Side-chain replacements in a minibinder for dihydrofolate reductase

The starting design is a helical minibinder of 67 residues that rests its second and third helices against dihydrofolate reductase from Bacteroidota. All structures and binding effects here are computed, so experiments might show something different.

Target sequence: MEKCTIVAVADNLAIGKNNALLWHISEDLQYFKKQTLGCPVIMGFMTFKSLGSRPLPKRKNIVISIFPWPDAPDNITIVDSLDAAYKAAEEVCDGTPGAPEKCFVMGGAYTYAEAMSSVDKLYITHVHVSIEDADVYFPEIDPKVWEEESRSETHKDPETGYEFEFTVYKRR

Starting design: SFRMTFRRHRREVKAMLKTKSRDKLLEILSNWFRAQARKLSPADAAELRQMVLDLFEEVTRWFKENQ

Structure prediction before any mutation:
């Protein structure tokens, strides 16, 4: 099973402010859906809440939470650690023909930071803006550790005017 | 010790009761526990987990009483 991170980051690596996303870019949301469809997705509790507490369709939703959650939806998998999340993802990524080969860590900030030492690839949307007053950041993408595998052409979001590229990094 | 570290964190969480939502405080506590448990023996992690779950119940009760 290939372990992947998927995230959109500003030029200064900002990913959030006041427990909210920094932007809404429809093409990035469609890219996220395209990359993750059919794959297990791993997230923290507040990231799941940010989806409106609704599981992403056609994906095994794995939510990391250590506390009782009596009103949790019936169709998610609750685990108490990132390692347990990877084990749960392996039940879907089992090596059989037609099974997905990847799982995706999709937030939040603590889970991204924890996963940085274990993931094989980073699916990074580079949004060309600097957010000086953000309060959460993605870890440094050290070029001695991470090699750019691919980079899309530059896209422009019509609502925000922001330019962005879809980039994939692999661990060297 | 991990017990002293927990007592400090408990004070920090309780100081946030009036400024953070229940769900945010539970996330903060959960993330903090995950970070600590990686450094501990299985027995110490199990003890800390119970201390964290007790604090979770205290936070939940506070929000029910202060709606």
């Amino acid at each position: 099973m290939e372990k992947c991170t998927i995230v959109a980051v500003a030029d200064n690596l900002a990913i959030g402010k006041n427990n909210a996303l920094l932007w809404h870019i429809s093409e990035d949301l469609q890219y996220f859906k395209k990359q993750t469809l059919g794959c297990p997705v791993i997230m923290g509790f507040m990231t799941f809440k940010s989806l409106g507490s609704r599981p992403l369709p056609k994906r095994k939703n794995i939510v990391i939470s250590i506390f009782p959650w009596p009103d949790a939806p019936d169709n998610i998998t609750i685990v108490d650690s990132l390692d347990a999340a990877y084990k749960a993802a392996e039940e879907v990524c089992d090596g059989t023909p037609g099974a997905p080969e990847k799982c995706f860590v999709m937030g939040g900030a603590y889970t991204y930071a924890e996963a940085m030492s274990s993931v094989d690839k980073l699916y990074i949307t580079h949004v060309h803006v600097s957010i000086e007053d953000a309060d959460v950041y993605f870890p440094e993408i050290d070029p001695k550790v991470w090699e750019e595998e691919s980079r899309s052409e530059t896209h422009k979001d019509p609502e925000t005017g922001y330019e962005f590229e879809f980039t994939v990094y692999k661990r060297r | 010790s991990f017990r002293m570290t927990f007592r400090r964190h408990r004070r920090e969480v309780k100081a946030m009761l009036k400024t953070k939502s229940r769900d945010k405080l539970l996330e903060i506590l959960s993330n903090w526990f995950r970070a600590q448990a990686r450094k501990l023996s299985p027995a110490d992690a199990a003890e800390l987990r119970q201390m964290v779950l007790d604090l979770f119940e205290e936070v939940t009760r506070w929000f029910k009483e202060n709606q």

Helix 2 of the binder supplies most of the interface. It runs from the target's M46, past the hydrophobic loop residues I66 and F67, to the target's Y110, while helix 3 also meets that loop. Binder residues D23, R34 and R49 form salt bridges with target K49, E114 and D80, respectively. Each mutant is made from and compared with the template, meaning the best design so far, and every replacement is in the binder.

1. R49, on helix 3, lies against target D80 and pairs with its charge. What does R49->A do? Result: Predicted affinity falls, and the starting design remains the template. The mutant cannot be placed reliably on the target, so its contacts are unknown, but losing the salt bridge is a plausible cause.

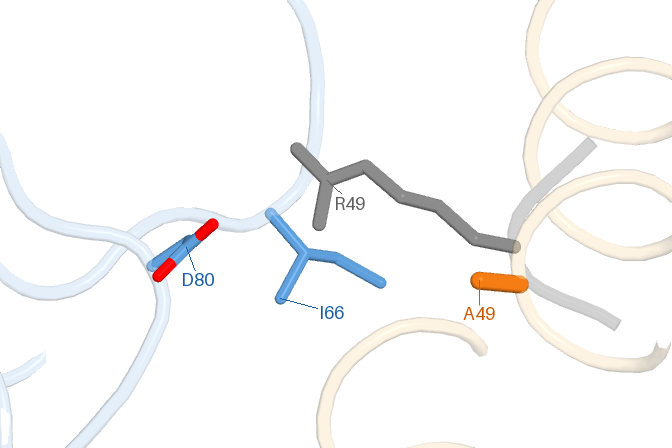
R49->A near target I66 and D80, with the old side chain gray, the new one orange and target residues blue. In every panel, a dashed line is a polar contact in that particular model; only those that persist from model to model count as bonds in the text.

2. R34, on helix 2, touches target I64 and Y110 and bridges to target E114. How does R34->Y fare? Result: Predicted affinity decreases. No dependable binding arrangement emerges, though a rigid, neutral ring seems a poor substitute for a flexible chain that ends in a positive charge.

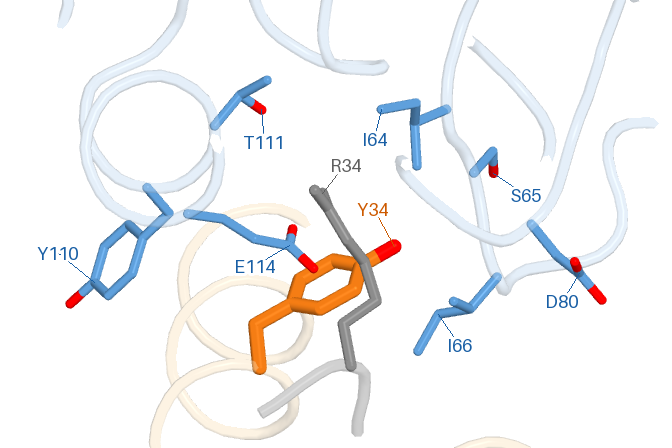
R34->Y among target residues including I64, Y110 and E114.

3. F56, on helix 3, leans on target F67. What happens when F56->G removes the side chain? Result: Predicted affinity rises, and this mutant becomes the template. G56 hardly reaches target F67, but binder L29 and V52 now meet that ring, while binder S30 loses contact with target I66. The bulky phenylalanine may have kept its neighbours from settling around the loop.

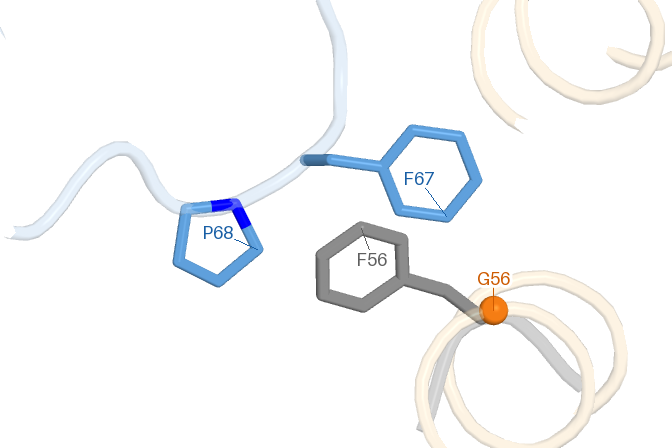
F56->G beside target F67 and P68.

4. On helix 2 of this template, L29 touches target F67 and R38 hydrogen-bonds to target Y110. What follows from L29->M together with R38->K? Result: Predicted affinity increases, and both replacements are carried forward. M29 stays against target F67, and K38 forms a salt bridge with target E114. Either the charge pair or methionine's flexibility could be responsible.

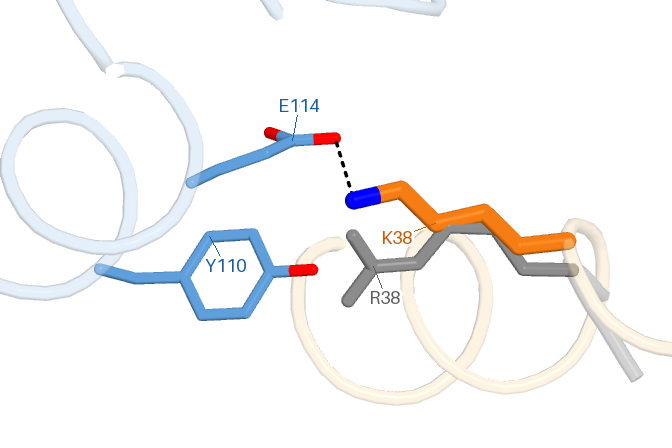
R38->K with target Y110 and E114.

5. K24, early in helix 2, hydrogen-bonds to N19 in a target loop. What comes of reversing its charge with K24->E? Result: Predicted affinity rises, so E24 joins the template. It still bonds to target N19 and now lies against both that residue and target M46. Binder E27 gains a hydrogen bond to the backbone of target F45, and binder R34 reaches target I66. Closer seating of the helix may matter more than the negative charge itself.

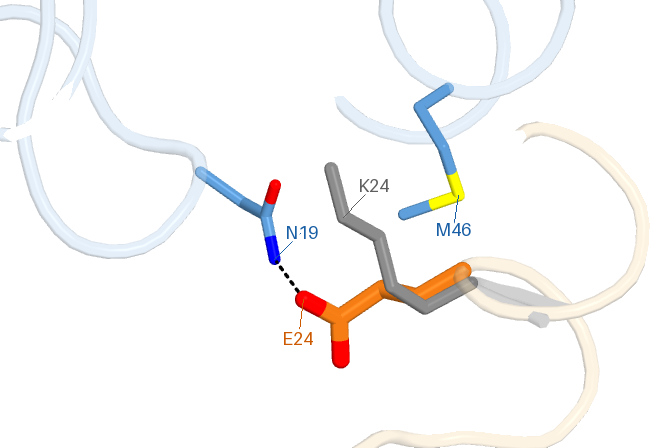
K24->E next to target N19 and M46.

6. L53, on helix 3, contacts target F67. What is the effect of shortening it with L53->A? Result: Predicted affinity decreases, and the template keeps L53. Alanine only grazes target F67. Although contacts appear elsewhere, including binder S30 with target I66, they apparently do not make up for the lost hydrophobic cover.

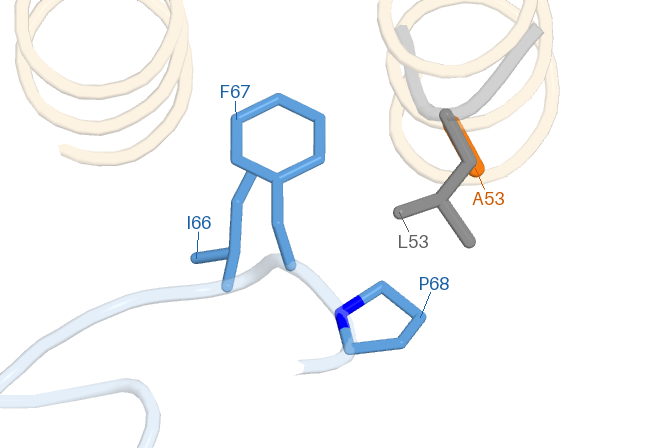
L53->A by target I66, F67 and P68.

7. R49 still forms its salt bridge with target D80. How does R49->A behave in the present template? Result: Predicted affinity falls sharply. A53's neighbour on helix 3 cannot be trimmed without cost either: A49 makes no lasting contact with the target. A new hydrogen bond from binder R34 to target T111 does not compensate, suggesting that the charge pair is an important anchor.

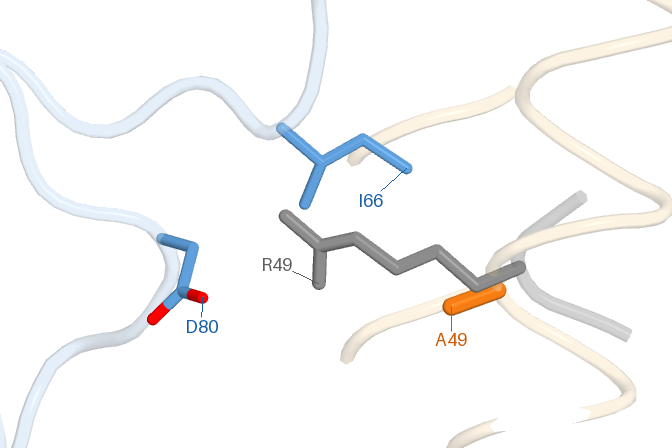
R49->A with target I66 and D80.

8. D23, on helix 2, touches target F45 and bridges to target K49, while M29 meets target F67. What do the aromatic replacements D23->F and M29->Y bring? Result: There is a large decrease in predicted affinity. Y29 still meets target F67, but F23 merely brushes target K49, and the hydrogen bonds from binder E24 to target N19 and binder E27 to target F45 disappear. Disruption of this polar cluster is a likely cause, though tyrosine may contribute.

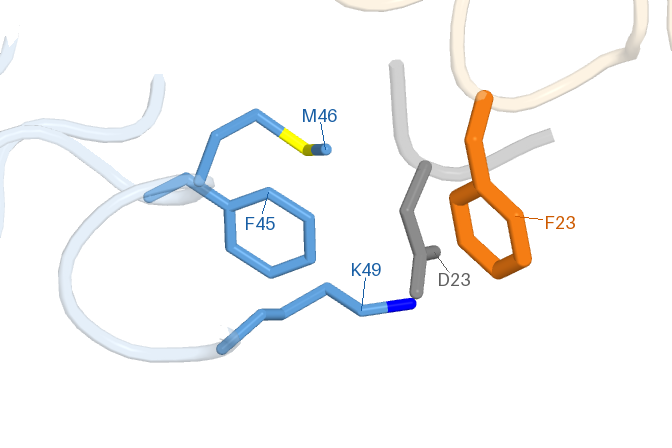
D23->F near target F45, M46 and K49.

9. E24 contacts target N19 and M46, and R34 lies along target I64 and I66 while pairing with target E114. Where do E24->Q and R34->M lead? Result: Predicted affinity falls. Q24 retains only target M46, and M34 touches target I64 and Y110 without a salt bridge. The missing charge at 34 would fit the tyrosine result, but this mutant does not separate the two replacements.

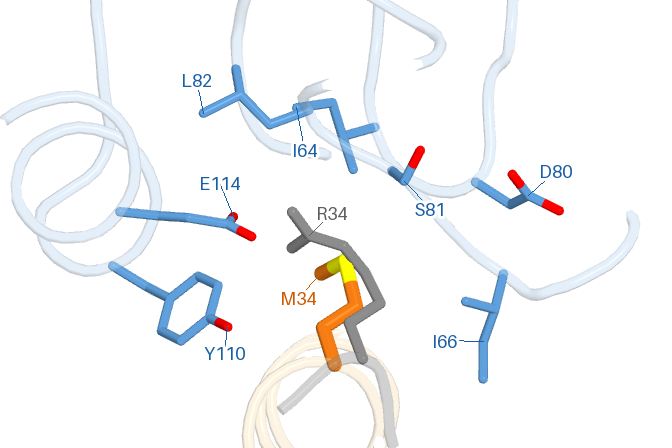
R34->M among target residues including I64, I66, Y110 and E114.

10. E24 hydrogen-bonds to target N19 and touches target M46, while R49 pairs with target D80. What about E24->L with R49->K? Result: Predicted affinity is about unchanged, and the template stays. L24 keeps the contact with target M46 but gives up the hydrogen bond, and K49 of the binder preserves the salt bridge. Unless opposing effects cancel, that hydrogen bond is dispensable and either positive residue serves at 49.

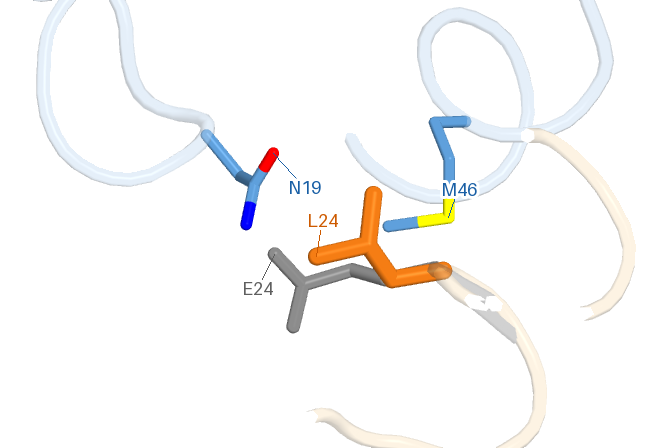
E24->L beside target N19 and M46.

11. D23 sits against target F45 and pairs with target K49. What does D23->S do on its own? Result: Predicted affinity decreases. Serine touches target K49 and hydrogen-bonds to it, but a neutral hydroxyl probably holds the lysine less well than a carboxylate does.

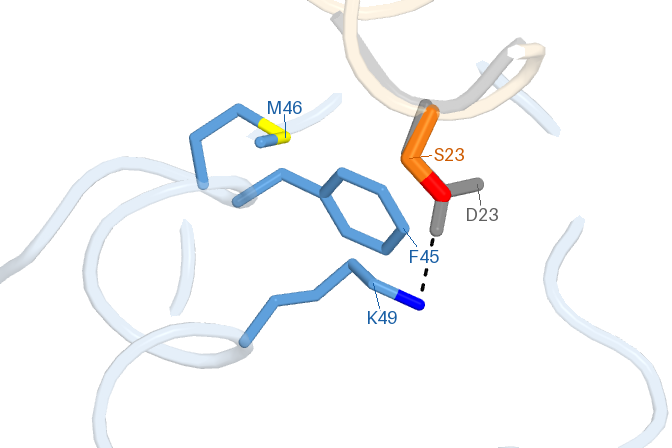
D23->S with target F45, M46 and K49.

12. R34 engages target I64, I66 and E114, and L53 touches target F67. What happens when R34->Y and L53->A are combined? Result: Predicted affinity falls steeply. The binder's placement is too uncertain for contacts to explain this. Each replacement is unfavorable alone, the first in an earlier template, so their costs may add up.

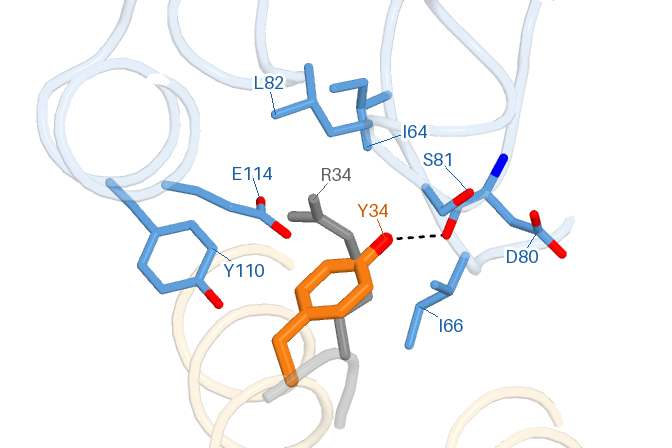
R34->Y near target residues including I64, I66 and E114.

13. E27, on helix 2, touches target M46 and hydrogen-bonds to the backbone of target F45 and M46. V52, on helix 3, rests on target I66 and F67. How do E27->D and V52->K fare? Result: Predicted affinity decreases greatly. D27 still touches target M46 but loses the backbone bonds. K52 keeps the loop contacts and bonds to the backbone of target I66, while binder S30 loses its own bond there. A charge beside this hydrophobic loop may be costly, though neither replacement is tested alone.

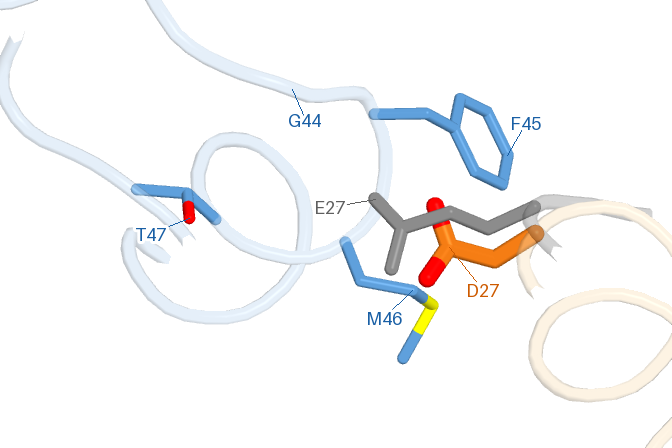
E27->D beside target G44, F45, M46 and T47.

14. L26, on helix 2, is another neighbour of target F67. What does L26->H change? Result: A large fall in predicted affinity follows. Histidine still touches target F67, so the contacts alone say little about why. Its polar ring is probably a poorer partner for phenylalanine than leucine's hydrocarbon chain.

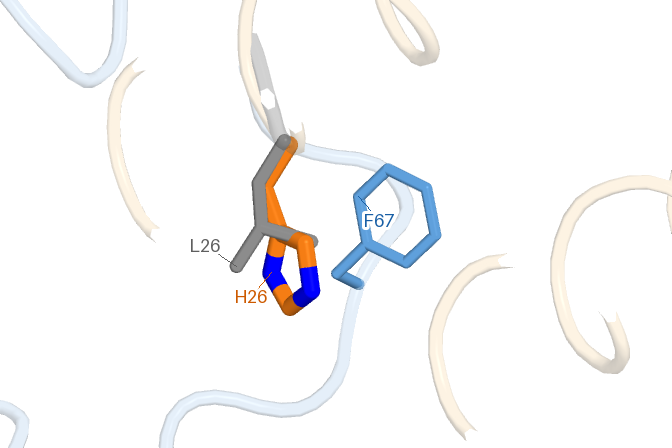
L26->H next to target F67.

15. D23 meets target F45 and K49, and E24 meets target N19 and M46. What is the outcome of D23->N with E24->D? Result: Predicted affinity decreases sharply. N23 touches target F45 and M46 but forms no salt bridge, and the shorter D24 bonds to target N19 without reaching target M46. Both losses may count, and the first agrees with the serine mutant.

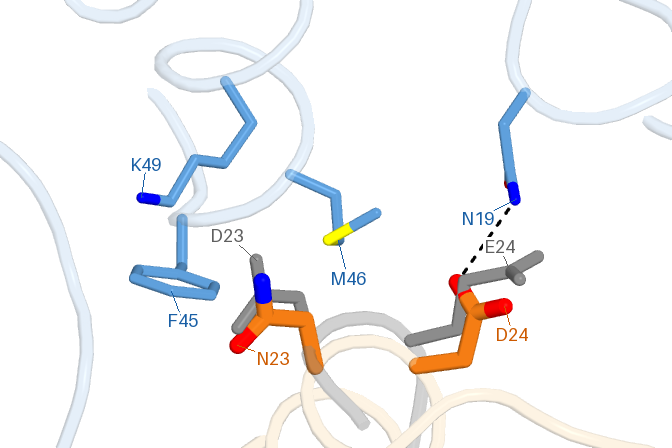
D23->N and E24->D with target N19, F45, M46 and K49.

16. K14, on helix 1, has no persistent target contact, whereas E27 bonds to the backbone of target F45 and M46. What do K14->L and E27->D do together? Result: Predicted affinity holds roughly level, and the template is retained. L14 also stays off the target, while D27 touches target F45 and M46 without the backbone bonds. Aspartate thus seems tolerable, which points to V52->K as the likelier cause of the fall in mutant 13.

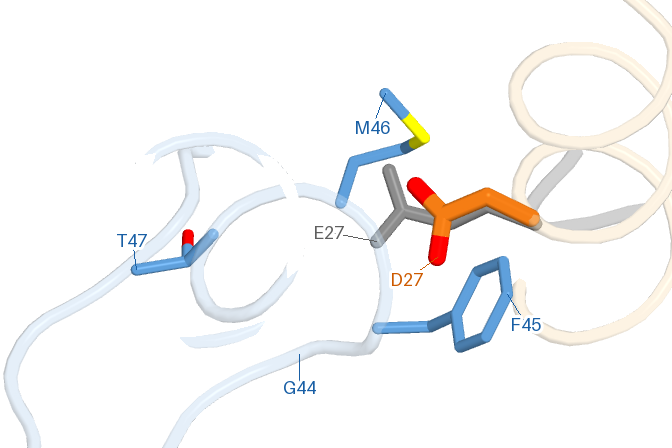
E27->D near target G44, F45, M46 and T47.

The best design overall is mutant 5, which carries K24->E, L29->M, R38->K and F56->G. Its predicted affinity is far above that of the starting design, and its interface is modelled with confidence.

Final design: SFRMTFRRHRREVKAMLKTKSRDELLEIMSNWFRAQAKKLSPADAAELRQMVLDLGEEVTRWFKENQ

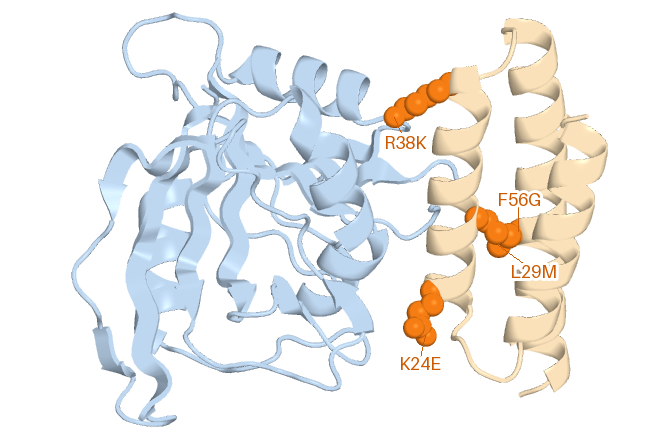
The final complex, with the target pale blue, the binder pale orange and side chains that differ from the start as orange spheres.

What does this target want from a binder? The predictions favor a largely hydrophobic cradle around target I66 and F67, built from binder L26, M29, F33, V52 and L53, with binder S30 bonding to the loop backbone. They disfavor histidine at 26, alanine at 53 and probably a charge at 52. More bulk is not always helpful, since glycine outranks phenylalanine at 56.

Around that cradle, the predictions favor complementary charges: an acid at binder position 23 for target K49, arginine at 34 for target E114, and arginine or probably lysine at 49 for target D80. Every mutant that removes one of these charges has lower predicted affinity. Binder K38 also pairs with target E114, though its separate value is untested. Binder positions 24 and 27 appear more forgiving, and the side chains tolerated there all keep contact with target M46.